# Designing a minibinder against a SprT-like domain-containing protein

The target is a SprT-like domain-containing protein from Clostridiaceae.

Target sequence: MPKKISEQQIRDILNEAGDRLNLSCSHVPIEISTRMRKTYGSFVFKIKQGHLTPVAFRFALKLVSGDYPEEIVRHTVLHEYAHFYINTISNENRGHDRAFKTTCLRLGISPDTHFQGNHQEKPRRGYRILCTGCQEEVAQRRRVDAAKSITQKYRSGCCQAKLQLKKDIF

Starting minibinder: MLRMRNADGELVPVRLEKRDDGLYVYLSEPGYDIFPRWYESPDDLEDLELSEEQEDAIYVAFGFVPA

Here is the predicted structure of the unmutated complex.
């Protein structure tokens, strides 16, 4: 059942993961972002002179604003903790390799389950950008000027064909 | 040479790598990487403040062909 998830609730999940895997992340800030549209969570870090430093756990506002079941929010948070864990102990960016996937299993989440957004987002006007050669959608935009710019600047990768836009609600 | 701002606001060289799950952006300066970024699809670019050069490089990396 969807409900709003507070920053403190996110911190509690991260701290539980830290206790479970014996690596605290309490010093790593949580950031809620209104600019994340397709990505719901991110572990942000920097590497300088061979040293990895955690910067933040970043989560999309829409993830925590009551539109998603708590289990999806928890899965997303633990996924980012898994990145924190494996990158920190290895001092390198590991991506989604075997060590990352093993970490996910230790946290009780599936490493092979992509984010399952079966929730319903509010539909809005927009533009689908289609390949004129095969009619496949290659991009979407909300603003008409952005959609037109793409159709003017590029051809499709699949057919090297001109692009067209189609108004839609999605 | 494509450049993007790192966490400190400095323009640094980047390397783009297209994988099955998206486009990975590795920001580096000689001797280290500073801040990896990830875009799932071209749709993630709409809300970002990118220069024309940055946007073009990312679209090409996603497979678009300049007209």
């Amino acid at each position: 059942m969807p409900k709003k998830i507070s920053e403190q609730q996110i911190r509690d999940i991260l701290n539980e993961a830290g206790d479970r895997l014996n690596l605290s992340c309490s010093h790593v800030p949580i950031e809620i972002s209104t600019r994340m549209r397709k990505t719901y969570g991110s572990f942000v870090f920097k590497i300088k002179q061979g040293h990895l430093t955690p910067v933040a756990f970043r989560f999309a506002l829409k993830l925590v604003s009551g539109d998603y079941p708590e289990e999806i929010v928890r899965h997303t948070v633990l996924h980012e903790y898994a990145h924190f864990y494996i990158n920190t102990i290895s001092n390198e960016n590991r991506g989604h390799d075997r060590a990352f996937k093993t970490t996910c299993l230790r946290l009780g989440i599936s490493p092979d389950t992509h984010f399952q957004g079966n929730h319903q987002e509010k539909p809005r006007r927009g533009y689908r950008i289609l390949c004129t050669g095969c009619q496949e959608e290659v991009a979407q935009r909300r603003r008409v000027d952005a959609a037109k710019s793409i159709t003017q600047k590029y051809r499709s990768g699949c057919c090297q064909a001109k692009l067209q836009l189609k108004k839609d609600i999605f | 040479m494509l450049r993007m701002r790192n966490a400190d606001g400095e323009l640094v060289p980047v390397r783009l790598e297209k994988r099955d799950d998206g486009l990975y952006v590795y920001l580096s300066e000689p001797g280290y990487d500073i801040f990896p970024r990830w875009y799932e699809s071209p749709d993630d670019l709409e809300d970002l403040e990118l220069s024309e050069e940055q946007e073009d490089a990312i679209y090409v990396a996603f497979g678009f062909v300049p007209a």

All structures and binding effects described here are computed rather than measured.

## The binder's helix, tail and loops

Q: Binder Y26 grazes target N93, Y59 hydrogen-bonds to target R141 and rests against I150 and Y154, and F64 nestles among target V138, Y154 and L163. Is the combination Y26N, Y59K and F64M neutral as far as binding goes?

A: No, it is predicted to be very detrimental, and the starting sequence remains the baseline, the best design so far. No reliable bound structure emerges. Removing the aromatic rings probably costs hydrophobic packing, though no single swap can be blamed.

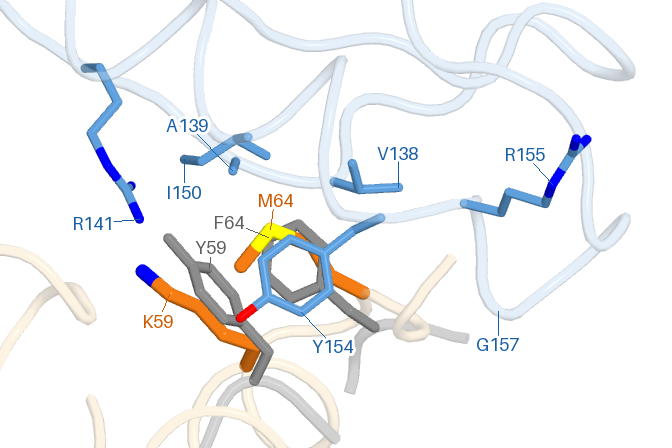
F64M and Y59K near target V138, R141, I150 and Y154, with old side chains gray, new ones orange and target residues blue. In every panel, a dashed line is a polar contact in that particular model; only those that persist from model to model count as bonds in the text.

Q: Binder I34 touches target K46 and pairs backbones with I47, while binder V65 lies against target R155 and bonds to its backbone. Binder D43 contacts target A139 and Q140, hydrogen-bonds to the Q140 backbone and forms a salt bridge with R141. Should I34V, D43G and V65T go into affinity maturation?

A: No; predicted binding falls sharply, and the baseline stands. The binder cannot be placed with confidence, so contacts offer no explanation. Glycine may loosen the loop, but the other swaps could matter too.

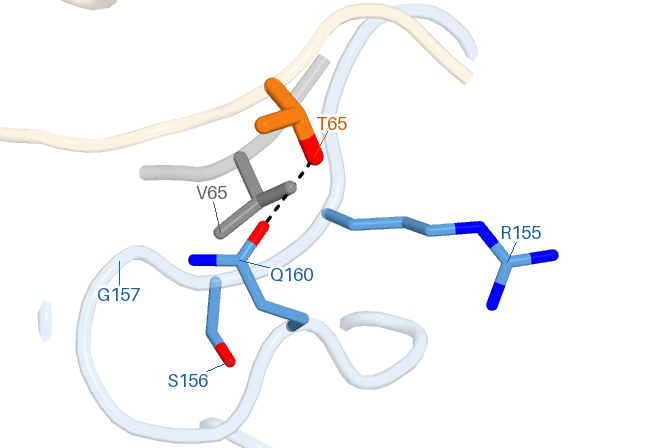
V65T beside target R155, S156, G157 and Q160.

Q: Binder D21 only brushes target H96, D43 holds target A139 through R141, and E52, on the helix, forms a salt bridge with target K153. If D21E, D43G and E52Q were adopted, would they be worth keeping?

A: No, modelled binding declines, so all are dropped. Again the bound arrangement is uncertain. D43G is shared with the previous design, which makes the missing side chain a suspect without proving the case.

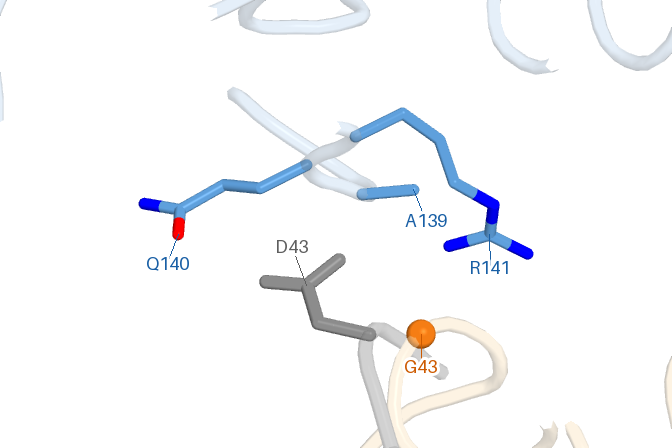
D43G beside target A139, Q140 and R141.

Q: Binder D43 meets target A139 and Q140 and pairs its charge with R141. Is D43N alone a gain-of-affinity swap?

A: Yes, predicted affinity improves, and this design becomes the baseline. N43 gives up the salt bridge but keeps the packing and the bond to the target Q140 backbone. Elsewhere, binder Y24 reaches target G95 and binder P36 reaches target N93, while binder D33 loses its backbone bond to target I47. This loop position seems to need a small hydrogen-bonding side chain more than a charge.

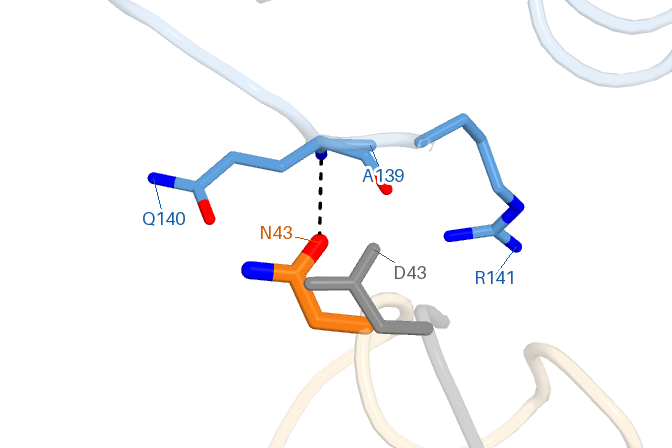
D43N beside target A139, Q140 and R141.

## The binder's sheet and surrounding contacts

Q: Binder D21 sits in a loop, just within reach of target H96 and D97. Is D21E a neutral change?

A: Yes, it is computed to be about neutral, and the baseline keeps D21. The longer glutamate leans on target H96, but binder F35 and P36 lose touch with target F45 and N93, respectively. The gain and losses may cancel.

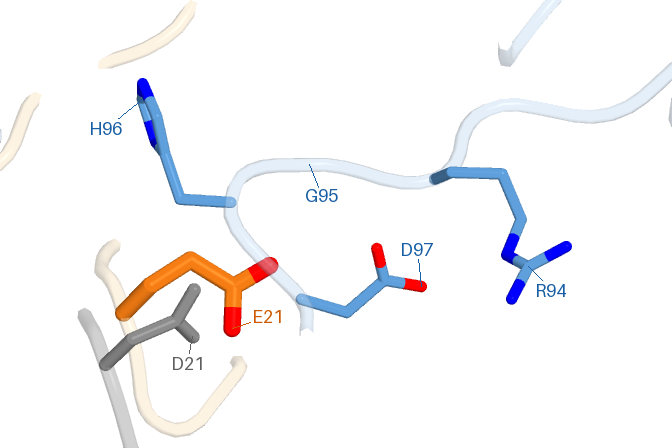
D21E near target R94, G95, H96 and D97.

Q: Binder D33, in the fourth strand, makes only glancing contact with target F45 and I47. Should D33E go into affinity maturation?

A: Yes; it is predicted to boost binding and joins the baseline. E33 restores the backbone bond to target I47. Binder R19 now touches target N93 and bonds to its backbone, and binder D21 hydrogen-bonds to target H96, although binder P36 leaves target N93. The benefit may come from better seating of the whole sheet.

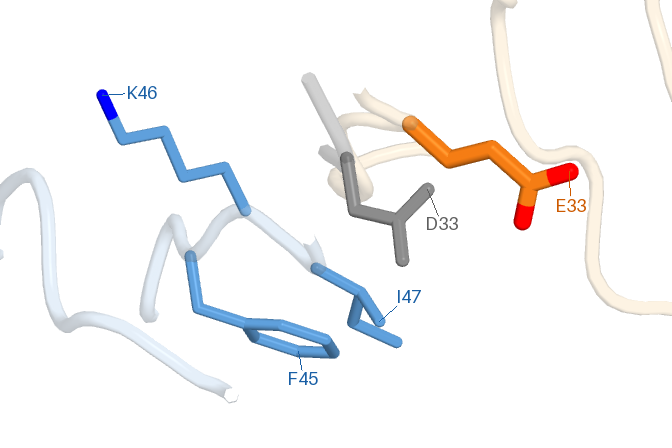
D33E alongside target F45, K46 and I47.

Q: Binder L11 has no lasting target contact, P36 skims target S42, and E40, in a loop, hydrogen-bonds to target T113 and H114 while resting on H114. Would L11E, P36L and E40R be worth keeping?

A: Yes, modelled binding improves, and all three enter the baseline. R40 keeps those interactions, and adds packing against target T113 and a bond to its backbone. Binder E11 and L36 make no steady contact. Arginine's reach and hydrogen-bond donors offer a plausible explanation, but that swap is not tested alone.

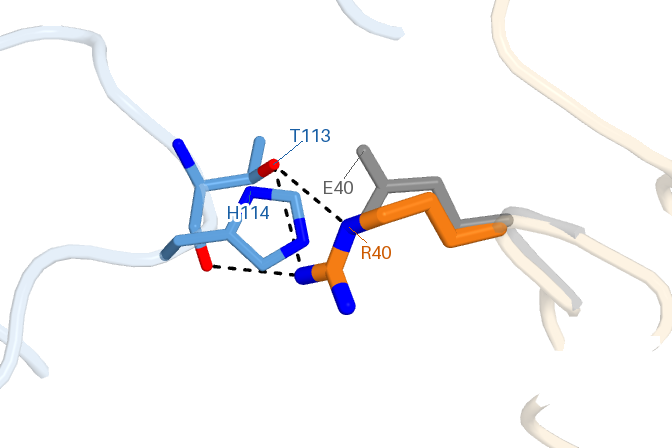
E40R beside target T113 and H114.

Q: Binder R19 and D21 touch and hydrogen-bond to target N93 and H96, respectively, while binder F64 sits against target V138, Y154 and L163. Do R19A, D21S and F64V bring a gain in affinity?

A: No, they greatly reduce predicted affinity and are discarded. A19 and S21 disengage, and V64 reaches only target Y154. Binder Y24 also loses target G95 and H96, and binder Y26 shifts from target F45 to I47. New contacts with target S42 and R35 do not compensate. The shorter side chains probably weaken separate patches at once.

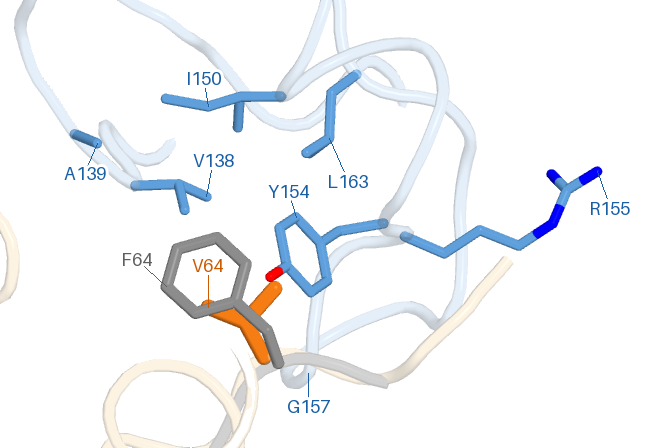
F64V near target V138, I150, Y154 and L163.

## Around the target's lysines and arginines

Q: Binder E55, on the helix, forms a salt bridge with target K153. Is E55D neutral for binding?

A: Yes, the prediction hardly moves, and E55 stays. The shorter aspartate only grazes target K153 and Y154, while binder E46 gains contact with target A146. This salt bridge appears dispensable, perhaps because neighboring binder D56 can also pair with that lysine.

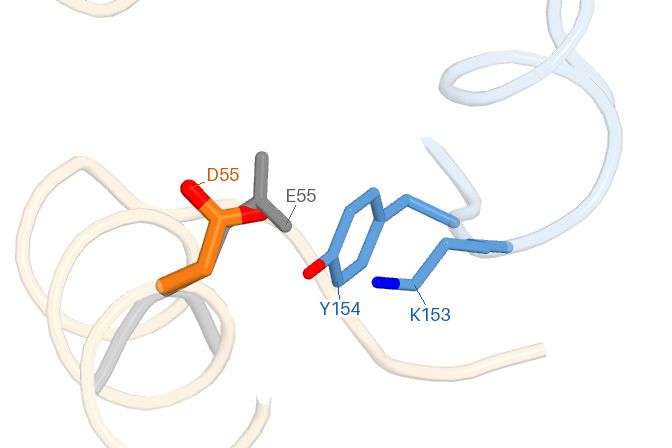
E55D near target K153 and Y154.

Q: Binder I34, in the fourth strand, lies against target V44 and K46. Should I34L go into affinity maturation?

A: It is optional; computed binding seems unaffected, and the baseline is unchanged. Leucine keeps target V44 but loses K46, suggesting that the exact shape of this hydrophobic side chain matters little.

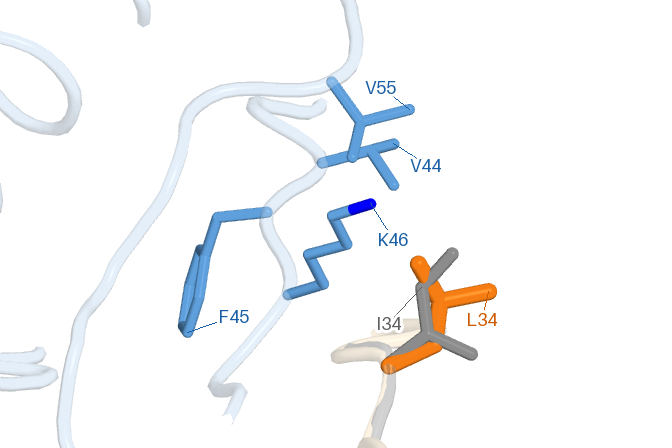
I34L near target V44, F45, K46 and V55.

Q: Binder L48, in a loop, rests against target K38. If L48V were adopted, would it be worth keeping?

A: Not especially; predicted binding barely changes, so L48 remains. The smaller valine has no persistent target contact, which suggests that leucine's packing against this flexible lysine contributes little.

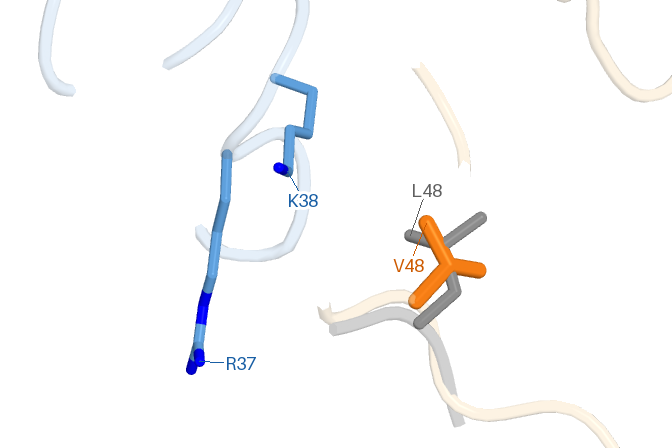
L48V near target R37 and K38.

Q: Binder L27, in the third strand, and I58, on the helix, make no steady target contact. Binder E46, in a loop, touches target R141 and R142, bonds to the backbones of R142 and R143, and uses its own backbone to bond to target K38. Is L27M with E46Q and I58L a gain-of-affinity combination?

A: Yes, predicted affinity improves, giving a new baseline. Q46 keeps target K38, R141 and the bond to R142, but loses the R142 packing and R143 bond. Binder M27 and L58 stay off the interface. The backbones of binder A7 and D8 now bond to target R35, and binder G31 pairs backbones with target Q49, while binder I34 leaves target V44. A subtle repositioning may be responsible, though the credit cannot be divided.

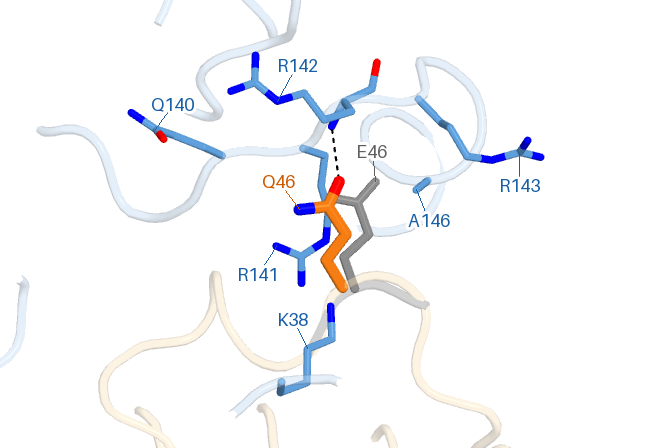
E46Q among target K38, R141, R142 and R143.

## The target's H96 loop and paired strand

Q: Binder D21 now lies against target H96 and hydrogen-bonds to both its side chain and its backbone. Is D21S alone a neutral change?

A: No, it is predicted to be detrimental, and D21 stays. Serine loses hold of the target, and binder R19 and Y26 lose their packing against target N93 and F45, respectively. A new bond from binder Y24 to the target H96 backbone is not enough. Since glutamate is tolerated in an earlier baseline, serine probably lacks the necessary reach or acidic group.

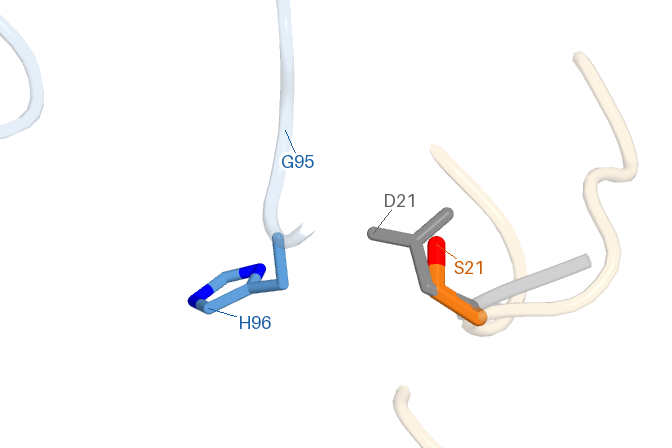
D21S beside target G95 and H96.

Q: In the current baseline, binder I34 touches only target K46. Should I34L go into affinity maturation in this setting?

A: It is again optional; modelled binding is about the same, and I34 is retained. Leucine preserves the contact with target K46, so either side chain seems able to cover the nonpolar stem of that lysine.

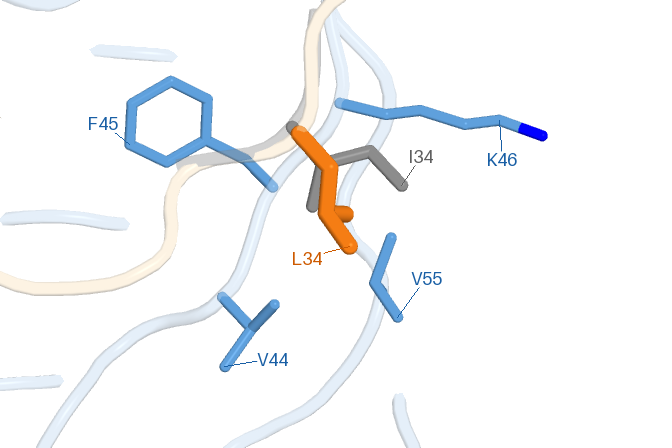
I34L alongside target V44, F45, K46 and V55.

## The surface around target Y154

Q: Binder A67, at the end of the tail, pairs backbones with target K153 and touches K153 and Y154. Would A67H be worth keeping?

A: Not especially; expected binding barely changes, and A67 stays. Histidine keeps its hold on target K153 and trades Y154 for packing and a hydrogen bond with R155. Binder D56 loses its salt bridge to target K153. The backbone bond may matter more here than the side chain.

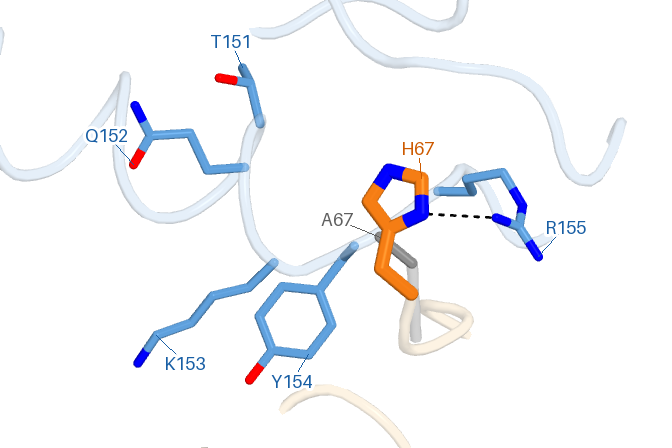
A67H near target K153, Y154 and R155.

Q: Binder loop residues D47 and E49 have no stable target contacts, while binder F64 fits against target V138, Y154 and L163. Do D47V, E49M and F64Q raise affinity?

A: No, computed affinity drops steeply, and the baseline holds. V47 and M49 remain unengaged, and Q64 exchanges the hydrophobic packing for a bond to the target G157 backbone. The bonds to target R35 and Q49 vanish, although binder E55 gains a salt bridge with target R141. A polar amide probably suits the hydrophobic patch poorly, but the other swaps may share the blame.

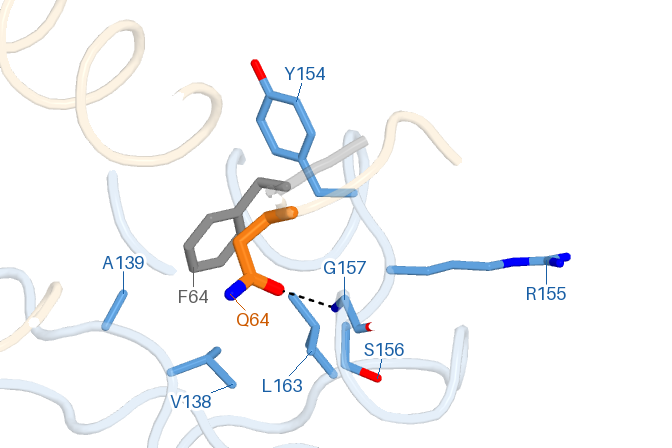
F64Q near target V138, Y154, G157 and L163.

Q: Binder Y59, on the helix, hydrogen-bonds to target R141 and leans on I150 and Y154. Is Y59Q neutral as far as binding goes?

A: Yes, it is predicted to be roughly neutral, and the baseline keeps Y59. Glutamine retains only the contact with target Y154. Despite its extensive contacts, the tyrosine appears replaceable.

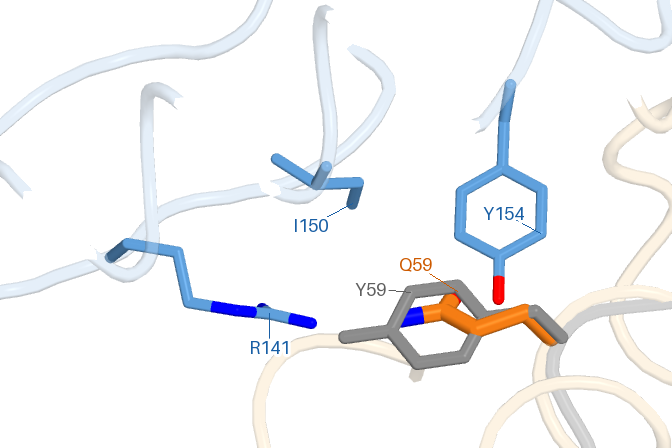
Y59Q near target R141, I150 and Y154.

Q: Binder N43 touches target A139 and Q140 and bonds to the Q140 backbone, Y59 engages target R141, I150 and Y154, and A67 holds target K153 and Y154. Should N43D, Y59L and A67R go into affinity maturation?

A: They are optional; predicted binding seems unaffected, and none is carried forward. L59 keeps only target Y154. Binder D43 and R67 preserve the old contacts but approach like charges, D43 near target E137 and R67 near target R155 and K162. Binder E52 and E55 gain salt bridges with target K153 and R141, respectively, and binder P66 meets target Y154. These gains may offset the repulsion.

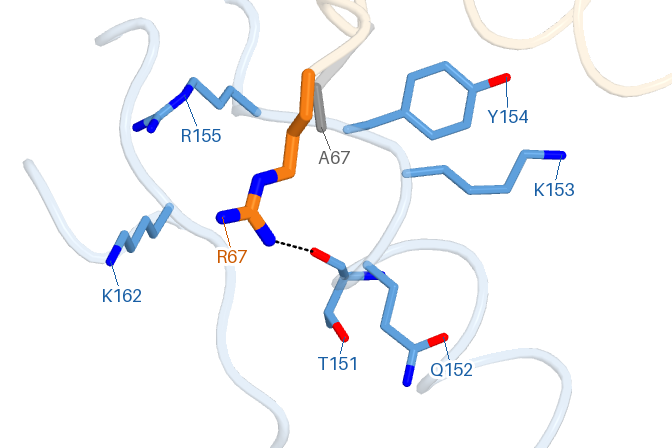
A67R near target K153, Y154, R155 and K162.

## The whole interface

The best design carries L11E, L27M, D33E, P36L, E40R, D43N, E46Q and I58L. It is predicted to bind far better than the starting sequence, and its interface is modelled with confidence.

Final sequence: MLRMRNADGEEVPVRLEKRDDGLYVYMSEPGYEIFLRWYRSPNDLQDLELSEEQEDALYVAFGFVPA

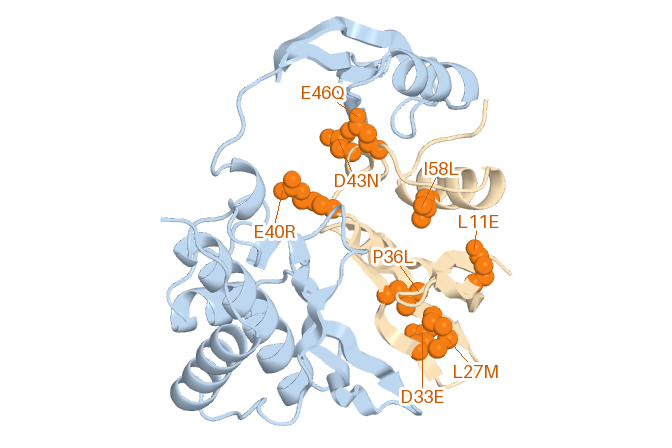
The final complex, with the target pale blue, the binder pale orange and side chains that differ from the start as orange spheres.

The predictions favor a binder whose residues 31 to 35 pair backbones with target F45, I47 and Q49, with glutamate preferred over aspartate at binder position 33. They also favor an acidic side chain at binder position 21 for target H96, and asparagine at binder position 43 for the target Q140 backbone. Binder R40, facing target T113 and H114, and binder Q46, facing target R141 and R142, belong to improved designs, though neither is tested alone.

The large hydrophobic ring of binder F64 appears to suit target V138, Y154 and L163: every design replacing it fares far worse in the predictions, although always with other swaps present. Binder positions 34, 48, 55, 59 and 67 each tolerate a single swap without a predicted gain. The predictions argue against serine at binder position 21 and, less directly, against glycine at 43 or a smaller, more flexible or polar replacement for F64.